User: What is the starting design, and how does it sit on its target, a bacterial gluconate 2-dehydrogenase subunit 3 family protein?

Target sequence: MLRPKFPEPSNPHPHERRPTTDTSSTLTGLLPVFRAVVCTVVPEADELNATEWGELMALVDESLRGRPSELRRQLRLFLRLVEWLPLFRYGRRFSSLESGRRARFLAGLQNHRLDRIRVGFWGLRTLALLGYYGRGAAAAAIGYHPDPAGWEAAGR

Starting binder: DLIKEFIEIAEKLLDKIFEYAEKKENDEGDSSELLEEAEKMFEKLQEKAQKLFKIYRSSSKKQ

In silico complex, binder last:
């Protein structure tokens, strides 16, 4: 019987480099700005309930835990930049901006002249999309309906 | 499956972004090639995301 010769991938065991002792997620203290980013990149994320947000954040945190701590540190710094930089342009933190200004601010990062800022935006958007679309394998068929026009508008 | 392709591209893009950031900090000199690759991967991710938008839009209209 034999189902599997290789069996259970189920036991991630010795040689796992999982950071198991981190009692805080990478985004601790940054959840408001990250949620604001997610809702701007994927407007339908605003409709997620607390359980769905928990699943989204768990996926994001799991993806980050599998990556070098330097990436996580740079992400945290970039999120703080996103949260506070709008203060100098709009007089308000990113998480306090209305959705239209959030979208314009992120579009500015996407088109920023500094390549490090554009790359940071690409990483941040990738994580947002991963968390939203990756919620359970079944979520692939349901639960998300972004407006395609919203993506074009974000490209301005 | 479209979702699996999307997730694979997203994870690879994150790897590429980190590779770029690491090379940039180390000043290794060919980070511009990594930047171009990351940008192309980001465009592919965007195309997959647009397809997902349409699928999810059809499904979620029931809710």
């Amino acid at each position: 019987m034999l189902r599997p010769k290789f069996p259970e991938p189920s036991n991630p065991h010795p040689h796992e480099r999982r950071p198991t002792t981190d009692t805080s997620s990478t985004l601790t203290g940054l959840l408001p700005v990250f949620r604001a980013v997610v809702c701007t990149v994927v407007p339908e994320a605003d409709e997620l309930n607390a359980t769905e947000w928990g699943e989204l954040m768990a996926l994001v945190d799991e993806s980050l835990r599998g990556r070098p701590s330097e990436l996580r540190r740079q992400l945290r710094l970039f999120l703080r930049l996103v949260e506070w930089l709008p203060l100098f342009r709009y007089g308000r933190r990113f998480s306090s901006l209305e959705s239209g200004r959030r979208a314009r601010f992120l579009a500015g990062l996407q088109n920023h002249r500094l390549d490090r800022i554009r790359v940071g935006f690409w990483g941040l958007r990738t994580l947002a999309l991963l968390g939203y679309y990756g919620r359970g394998a079944a979520a692939a068929a349901i639960g998300y309906h972004p407006d395609p026009a919203g993506w074009e508008a974000a490209g301005r | 499956d479209l979702i699996k392709e999307f997730i694979e591209i997203a994870e690879k893009l994150l790897d590429k972004i980190f590779e770029y950031a690491e090379k940039k900090e180390n000043d290794e000199g060919d980070s511009s090639e990594l930047l171009e690759e990351a940008e192309k991967m980001f465009e592919k991710l965007q195309e997959k995301a647009q397809k997902l938008f349409k699928i999810y839009r059809s499904s979620s209209k029931k809710q």

Model: It is a 63-residue minibinder with two helices. On the first, Leu14, Ile17 and Phe18 lie against a largely helical target surface, while Glu11 and Asp15 form salt bridges with target Arg67. On the second, Leu35, Ala38, Glu39 and Phe42 surround target Trp122, and Leu52 and Tyr56 meet target Tyr133. Every structure here, and every gain, loss or tie, is computed rather than measured.

Each variant is made from the incumbent, the best design so far, and compared with it. Substitutions are always in the binder.

User: Which direction does predicted binding move with Ala38→Trp?

Model: Downward. Ala38 rests against target Trp122, and the variant cannot be placed reliably. A bulky indole probably lacks room where a methyl group fits.

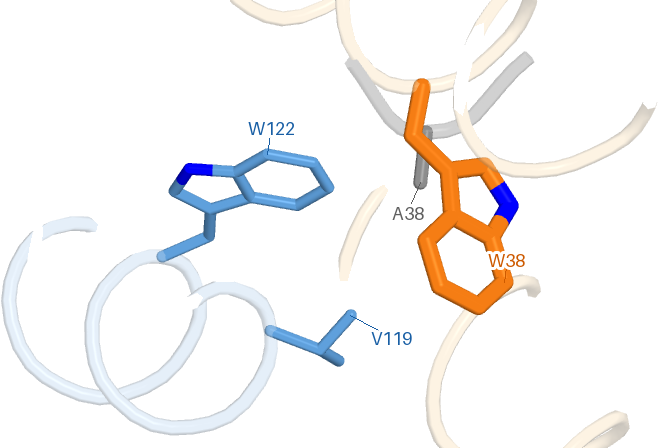
Ala38→Trp laid onto the earlier pose near target Val119 and Trp122, with the old side chain gray, the new one orange and target residues blue. In every panel, a dashed line is a polar contact in that particular model; the text goes by what most predictions agree on, which may be fewer bonds.

User: Claim: the variant with Phe42→Ile, Tyr56→Ile, Ser59→Ile and Ser60→Asn is a better binder than the incumbent. Agree or disagree?

Model: Disagree; it is predicted to bind worse, with no dependable pose. It gives up aromatic rings that meet target Phe121, Trp122 and Arg125 (Phe42) and Tyr132 and Tyr133 (Tyr56), plus Ser59's hydrogen bond to the target's Ala141 backbone. Ser60 has no lasting contact. No single substitution can be blamed.

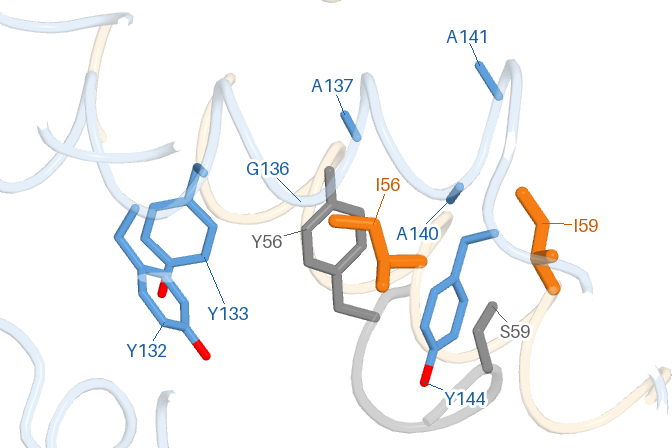
Tyr56→Ile and Ser59→Ile near target Tyr132, Tyr133 and Ala141.

User: Would Asp15→Leu make the binder better?

Model: Probably not; the prediction is much worse, and the pose becomes uncertain. Leucine cannot keep Asp15's salt bridge with target Arg67, which suggests that this charge pairing helps anchor the first helix.

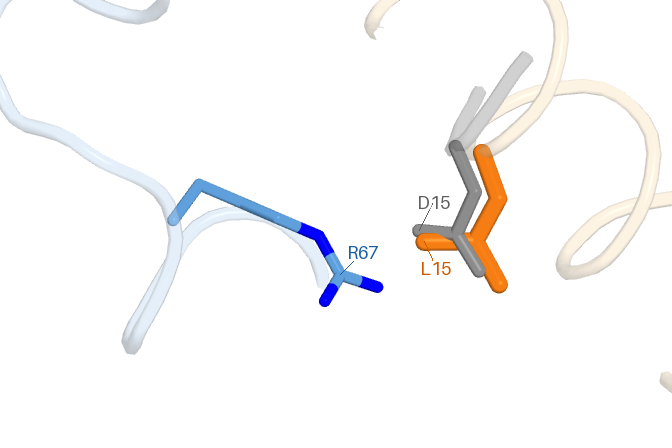
Asp15→Leu beside target Arg67.

User: If you tried Ala49→Gly, what outcome would you anticipate?

Model: A large predicted decline. Ala49 only grazes target Leu129 and Tyr133, yet no reliable pose survives. So light a contact hardly explains this; glycine's flexibility may destabilize the second helix.

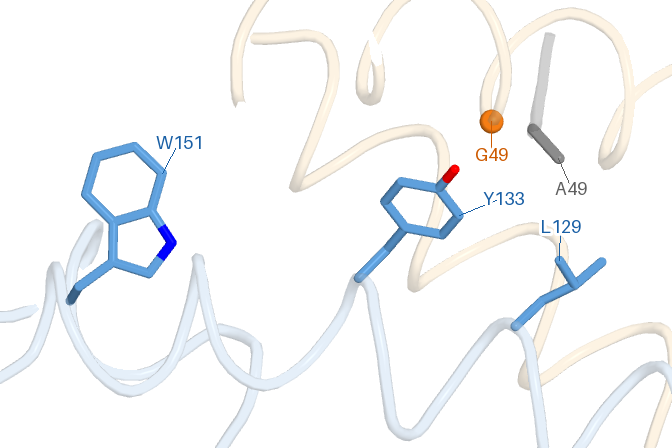
Ala49→Gly near target Leu129 and Tyr133.

User: If Ile17→Leu were made, would binding suffer?

Model: Yes, it is predicted to suffer badly. Ile17 nestles against target Val119 and Trp122, whereas the leucine variant has no trustworthy placement. The two are equal in size but branch differently, so shape seems to matter here.

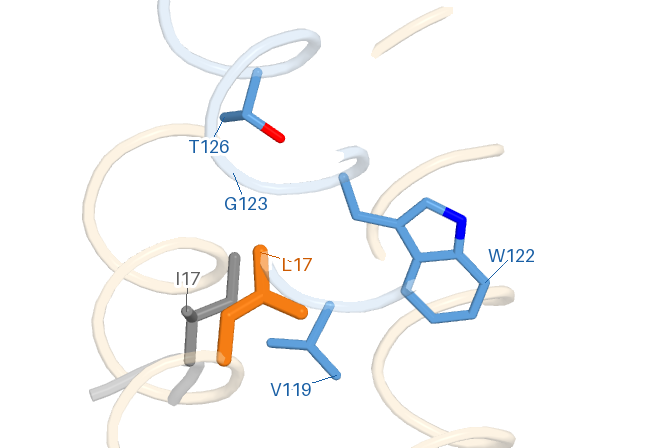
Ile17→Leu near target Val119 and Trp122.

User: Verdict on Tyr56→Trp?

Model: Strongly detrimental in the prediction. Tyr56 lies against target Tyr132, Tyr133, Ala141 and Ile142, and with tryptophan the pose is unresolved. The larger ring may not fit the same spot.

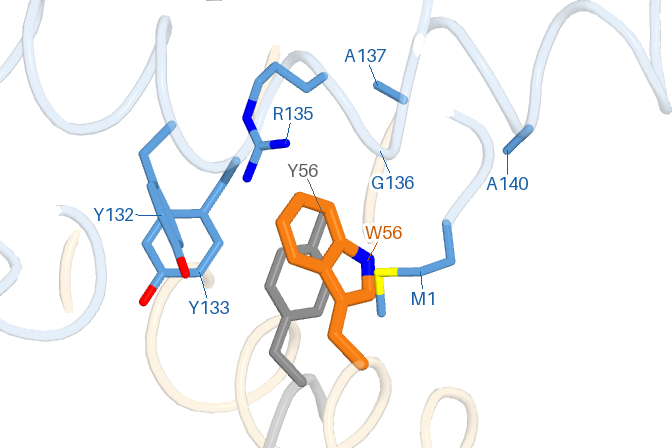
Tyr56→Trp near target Tyr132 and Tyr133.

User: Which way does binding move with Lys24→Arg, Glu39→Asp, Phe42→Tyr and Tyr56→Trp together?

Model: Nowhere; the prediction stays about flat. Tyr42 loses target Phe121 but hydrogen-bonds to Gln110 and Arg125, and Asp39 stays on Trp122. Arg24 presses closer to target Arg116 despite their like charges, and Trp56 moves to target Gly136. Since Trp56 alone fares badly, something among the other substitutions apparently compensates. The starting design remains the incumbent.

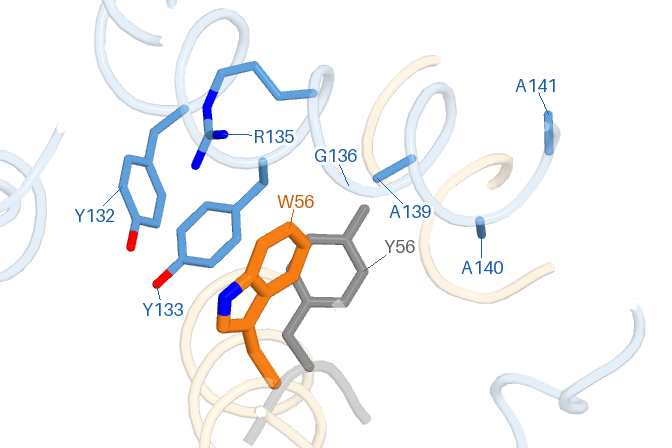
Tyr56→Trp near target Tyr132, Tyr133 and Gly136.

User: Claim: Phe53→Ile gives a better binder. Agree or disagree?

Model: Disagree; it is predicted to be about equal, and is not kept. Ile53 meets target Tyr133 more fully than Phe53 does, and binder Arg57 gains a salt bridge with target Glu44. However, binder Phe6 loses Tyr133, so the changes may cancel.

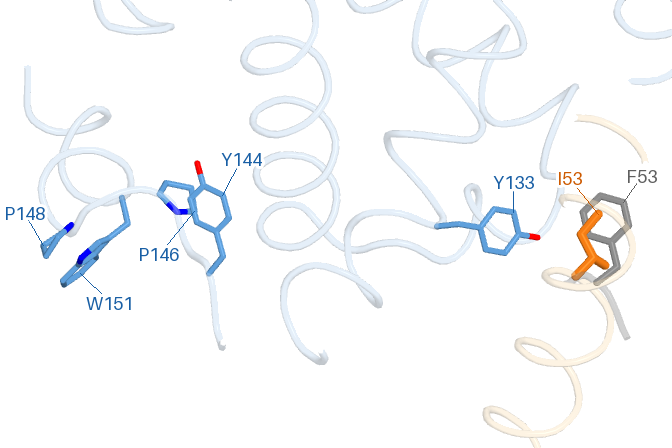
Phe53→Ile beside target Tyr133.

User: Would Phe53→His make the binder better?

Model: Probably, yes, and by a large predicted margin, so this variant becomes the incumbent. Like phenylalanine, histidine only brushes target Tyr133, but it also lightly reaches Glu44. A polar ring may suit that acidic neighbor, although these faint contacts don't explain the size of the gain.

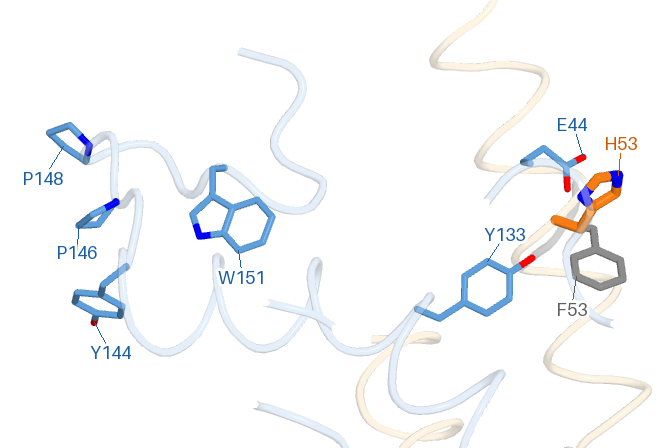
Phe53→His near target Glu44 and Tyr133.

User: What would you anticipate from Glu39→Gly?

Model: Essentially no predicted change, so the incumbent stays. Glu39 leans on target Trp122, while glycine scarcely reaches it. That side chain appears dispensable, and glycine is evidently not costly everywhere in this helix.

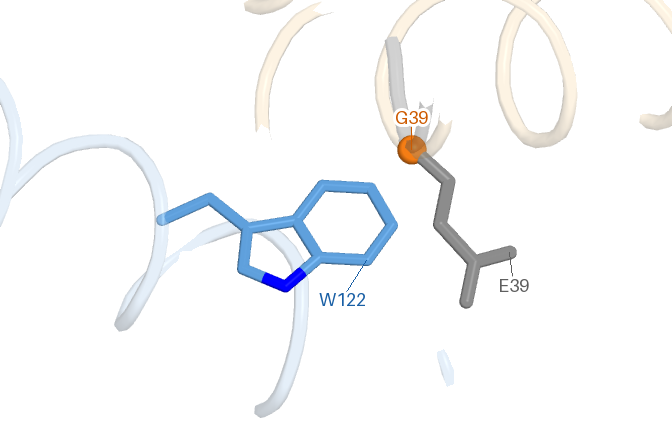
Glu39→Gly beside target Trp122.

User: With Ile7→Leu, Leu35→Glu, Ala38→Val and Gln46→Arg, would binding suffer?

Model: No, it is predicted to hold steady, in a shifted pose. Glu35 trades contact with target Asp115 for a salt bridge to Arg118, Val38 stays on Trp122, and binder Lys24 pairs with Asp115. Meanwhile, Leu7 loosens from target Leu130, Arg46 finds no steady partner, and binder Ile17 and Phe42 lose target Val119 and Phe121, respectively. Gains and losses seem to balance, and nothing is kept.

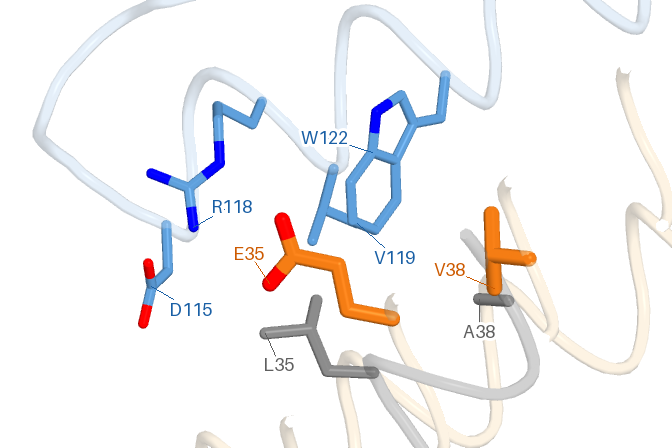
Leu35→Glu and Ala38→Val near target Asp115, Arg118 and Trp122.

User: Verdict on Tyr20→Asn, Glu25→Lys, Phe42→Ser and Tyr56→Asp?

Model: Heavily detrimental, as modelled, and the pose moves. Asn20 nearly lets go of target Val119, Ser42 loses Phe121 while hydrogen-bonding to Arg125, and Asp56 abandons Tyr132 and Tyr133. Lys25 removes a like-charge pairing with target Glu70, but the lost aromatic surface plausibly outweighs that relief.

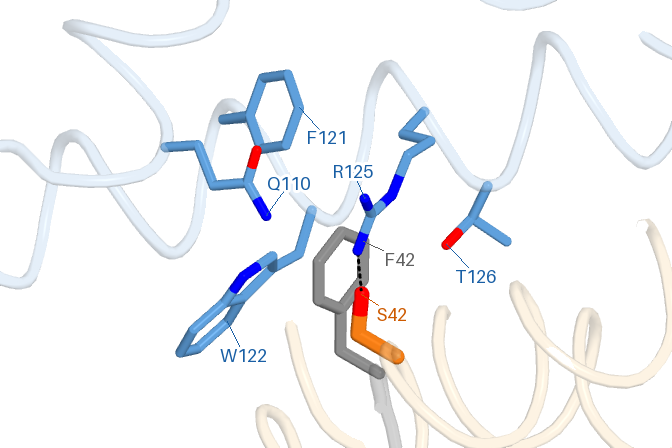
Phe42→Ser near target Phe121, Trp122 and Arg125.

User: Which direction does binding take with Ile17→Val, Phe18→Tyr, Tyr20→Asn and Leu52→Met?

Model: Sharply downward in the prediction, with no credible pose. The original residues all make nonpolar contacts with the target: Ile17 with Val119 and Trp122, Phe18 with Pro68 and Leu71, Tyr20 with Val119, and Leu52 with Tyr133. Reshaping them together may spoil the fit, but their shares cannot be separated.

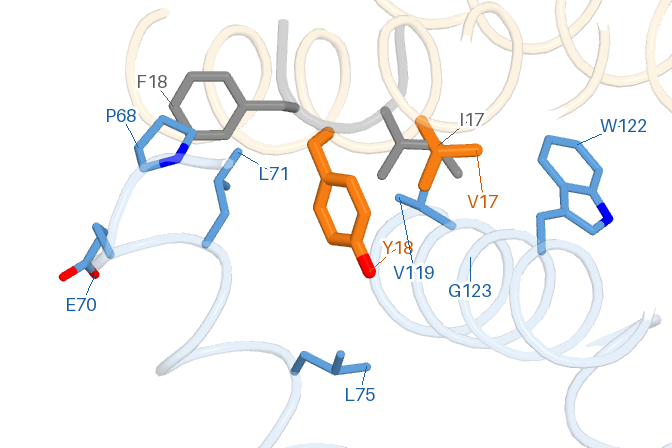
Phe18→Tyr and Ile17→Val near target Pro68, Leu71, Val119 and Trp122.

User: Claim: Ala38→Ile improves on the incumbent. Agree or disagree?

Model: Disagree; it is expected to bind far worse. Ile38 still meets target Trp122, but binder Phe42 loses target Phe121 and binder Tyr56 loses target Tyr132. The extra bulk may nudge the second helix away. The smaller valine is tolerated, at least alongside other substitutions.

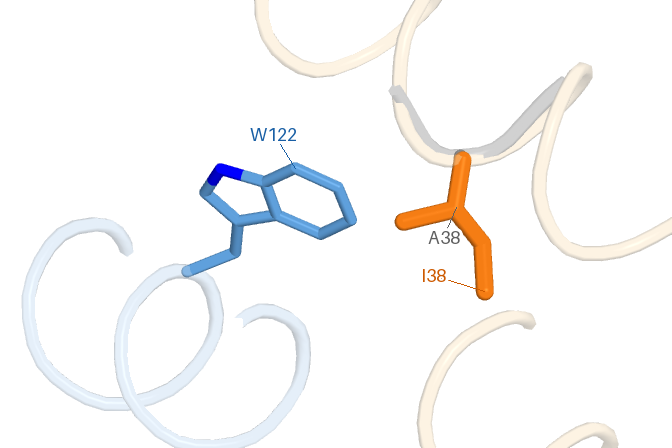
Ala38→Ile beside target Trp122.

User: Would Leu14→Arg make the binder better?

Model: Probably not; it looks far worse in the prediction. Leu14 fits among target Arg67, Thr126 and Leu127. Arg14 hydrogen-bonds to target Ser63 and touches Leu130, but puts positive charge beside Arg67. The pose shifts, and binder Glu11 loses its hydrogen bonds to Ser63 and Arg67.

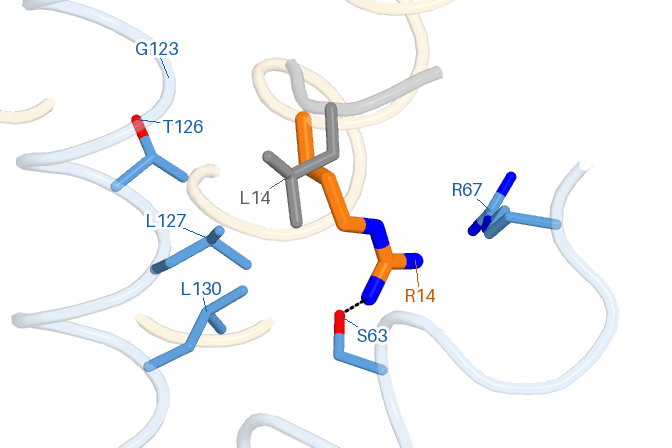
Leu14→Arg near target Ser63, Arg67, Thr126 and Leu127.

User: And what outcome would you anticipate from Leu14→Gln?

Model: A steep predicted decline. Gln14 replaces leucine's packing with hydrogen bonds to target Ser63 and Arg67, while binder Glu11 loses its Ser63 bond and Arg67 salt bridge. Glutamine is uncharged, so repulsion cannot explain both results. More likely, a polar residue here sacrifices hydrophobic contact and competes for Glu11's partners.

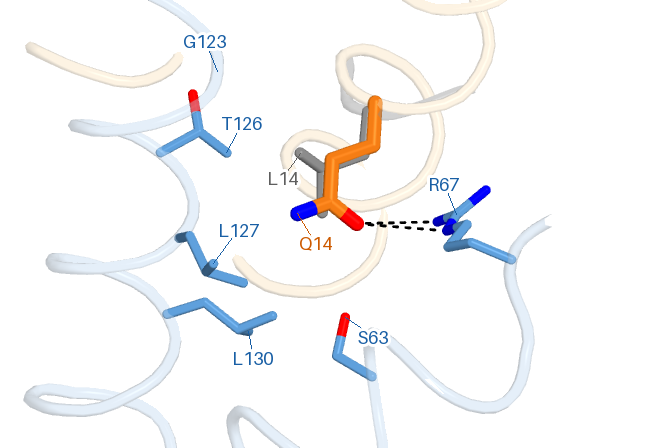
Leu14→Gln near target Ser63, Arg67, Thr126 and Leu127.

User: If Gln46→Asn were made, would binding suffer?

Model: No, it is predicted to improve, making this the new incumbent. Gln46 only skims target Gln110 and Arg125, whereas Asn46 hydrogen-bonds to Arg125. The shorter side chain seems to position its amide better, although binder Ala10 loses contact with target Leu130.

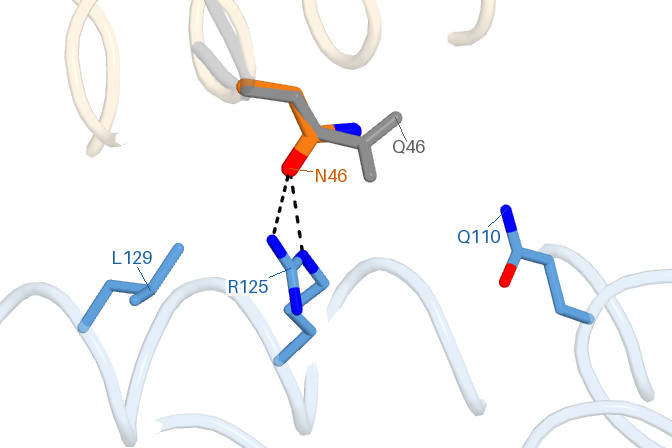
Gln46→Asn near target Gln110 and Arg125.

User: Verdict on Ala38→Ile, now with Asn46 present?

Model: Detrimental, according to the prediction. Ile38 keeps alanine's contact with target Trp122, and binder Phe42 again loses target Phe121. Crowding remains a plausible cause, and Ala38 stays.

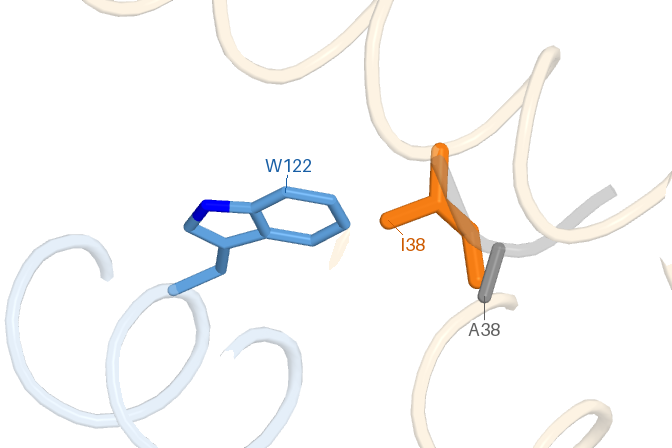
Ala38→Ile next to target Trp122.

User: Which direction does binding move with Ile3→Gln, Ala21→Ile, Glu25→Asn and His53→Lys?

Model: Upward in the prediction, and all four are carried forward. Gln3 swaps contact with target Gly136 and Ala137 for hydrogen bonds to the backbone of Tyr133 and Arg135. Ile21 settles against target Gln74, which alanine hardly reaches. Asn25 gives up a hydrogen bond to Gln74 but removes the negative charge near target Glu70. Lys53 turns histidine's faint contacts into a salt bridge with target Glu44 and packing against Tyr133. Each is plausible chemistry, but the credit belongs to the group.

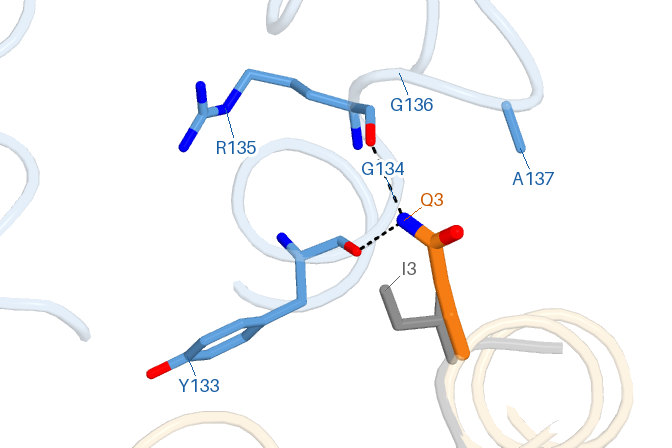
Ile3→Gln near target Tyr133, Arg135, Gly136 and Ala137.

User: Which design is best overall?

Model: That last variant, which has a confidently modelled interface and is predicted to bind far better than the start. It differs by Ile3→Gln, Ala21→Ile, Glu25→Asn, Gln46→Asn and Phe53→Lys, the last by way of histidine.

Final binder: DLQKEFIEIAEKLLDKIFEYIEKKNNDEGDSSELLEEAEKMFEKLNEKAQKLKKIYRSSSKKQ

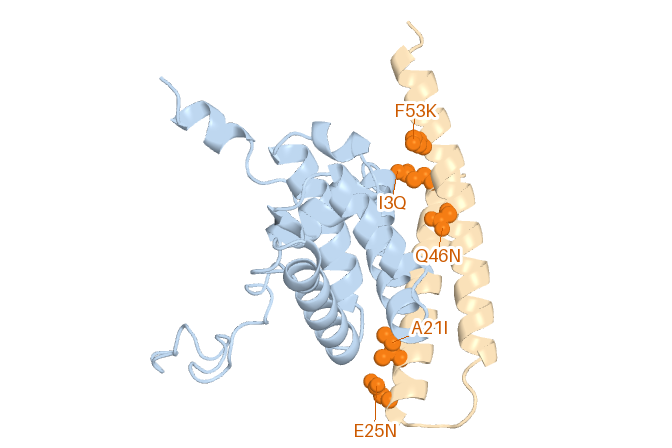
The whole final complex, with the target pale blue, the binder pale orange and side chains that differ from the start as orange spheres.

User: So what does this target want from a binder?

Model: The predictions favor a closely fitted nonpolar center. That means binder Leu14 against target Thr126 and Leu127, Ile17 against Val119 and Trp122, a small residue at 38 beside Trp122, and alanine at 49. Tyr56 suits target Tyr132 and Tyr133, and an aromatic ring at 42 seems to suit Trp122 and Arg125, though that position changes only in combinations. Position 39 is forgiving.

Around that center, they favor matched polar partners: binder Glu11 and Asp15 for target Arg67, Asn46 for target Arg125, and histidine or lysine at 53 near target Glu44. Gln3, Ile21 and Asn25 are supported only as a group with Lys53.

They weigh against polar residues at 14, losing the acid at 15, leucine at 17, isoleucine or tryptophan at 38, glycine at 49, tryptophan alone at 56, and stripping several aromatic rings at once.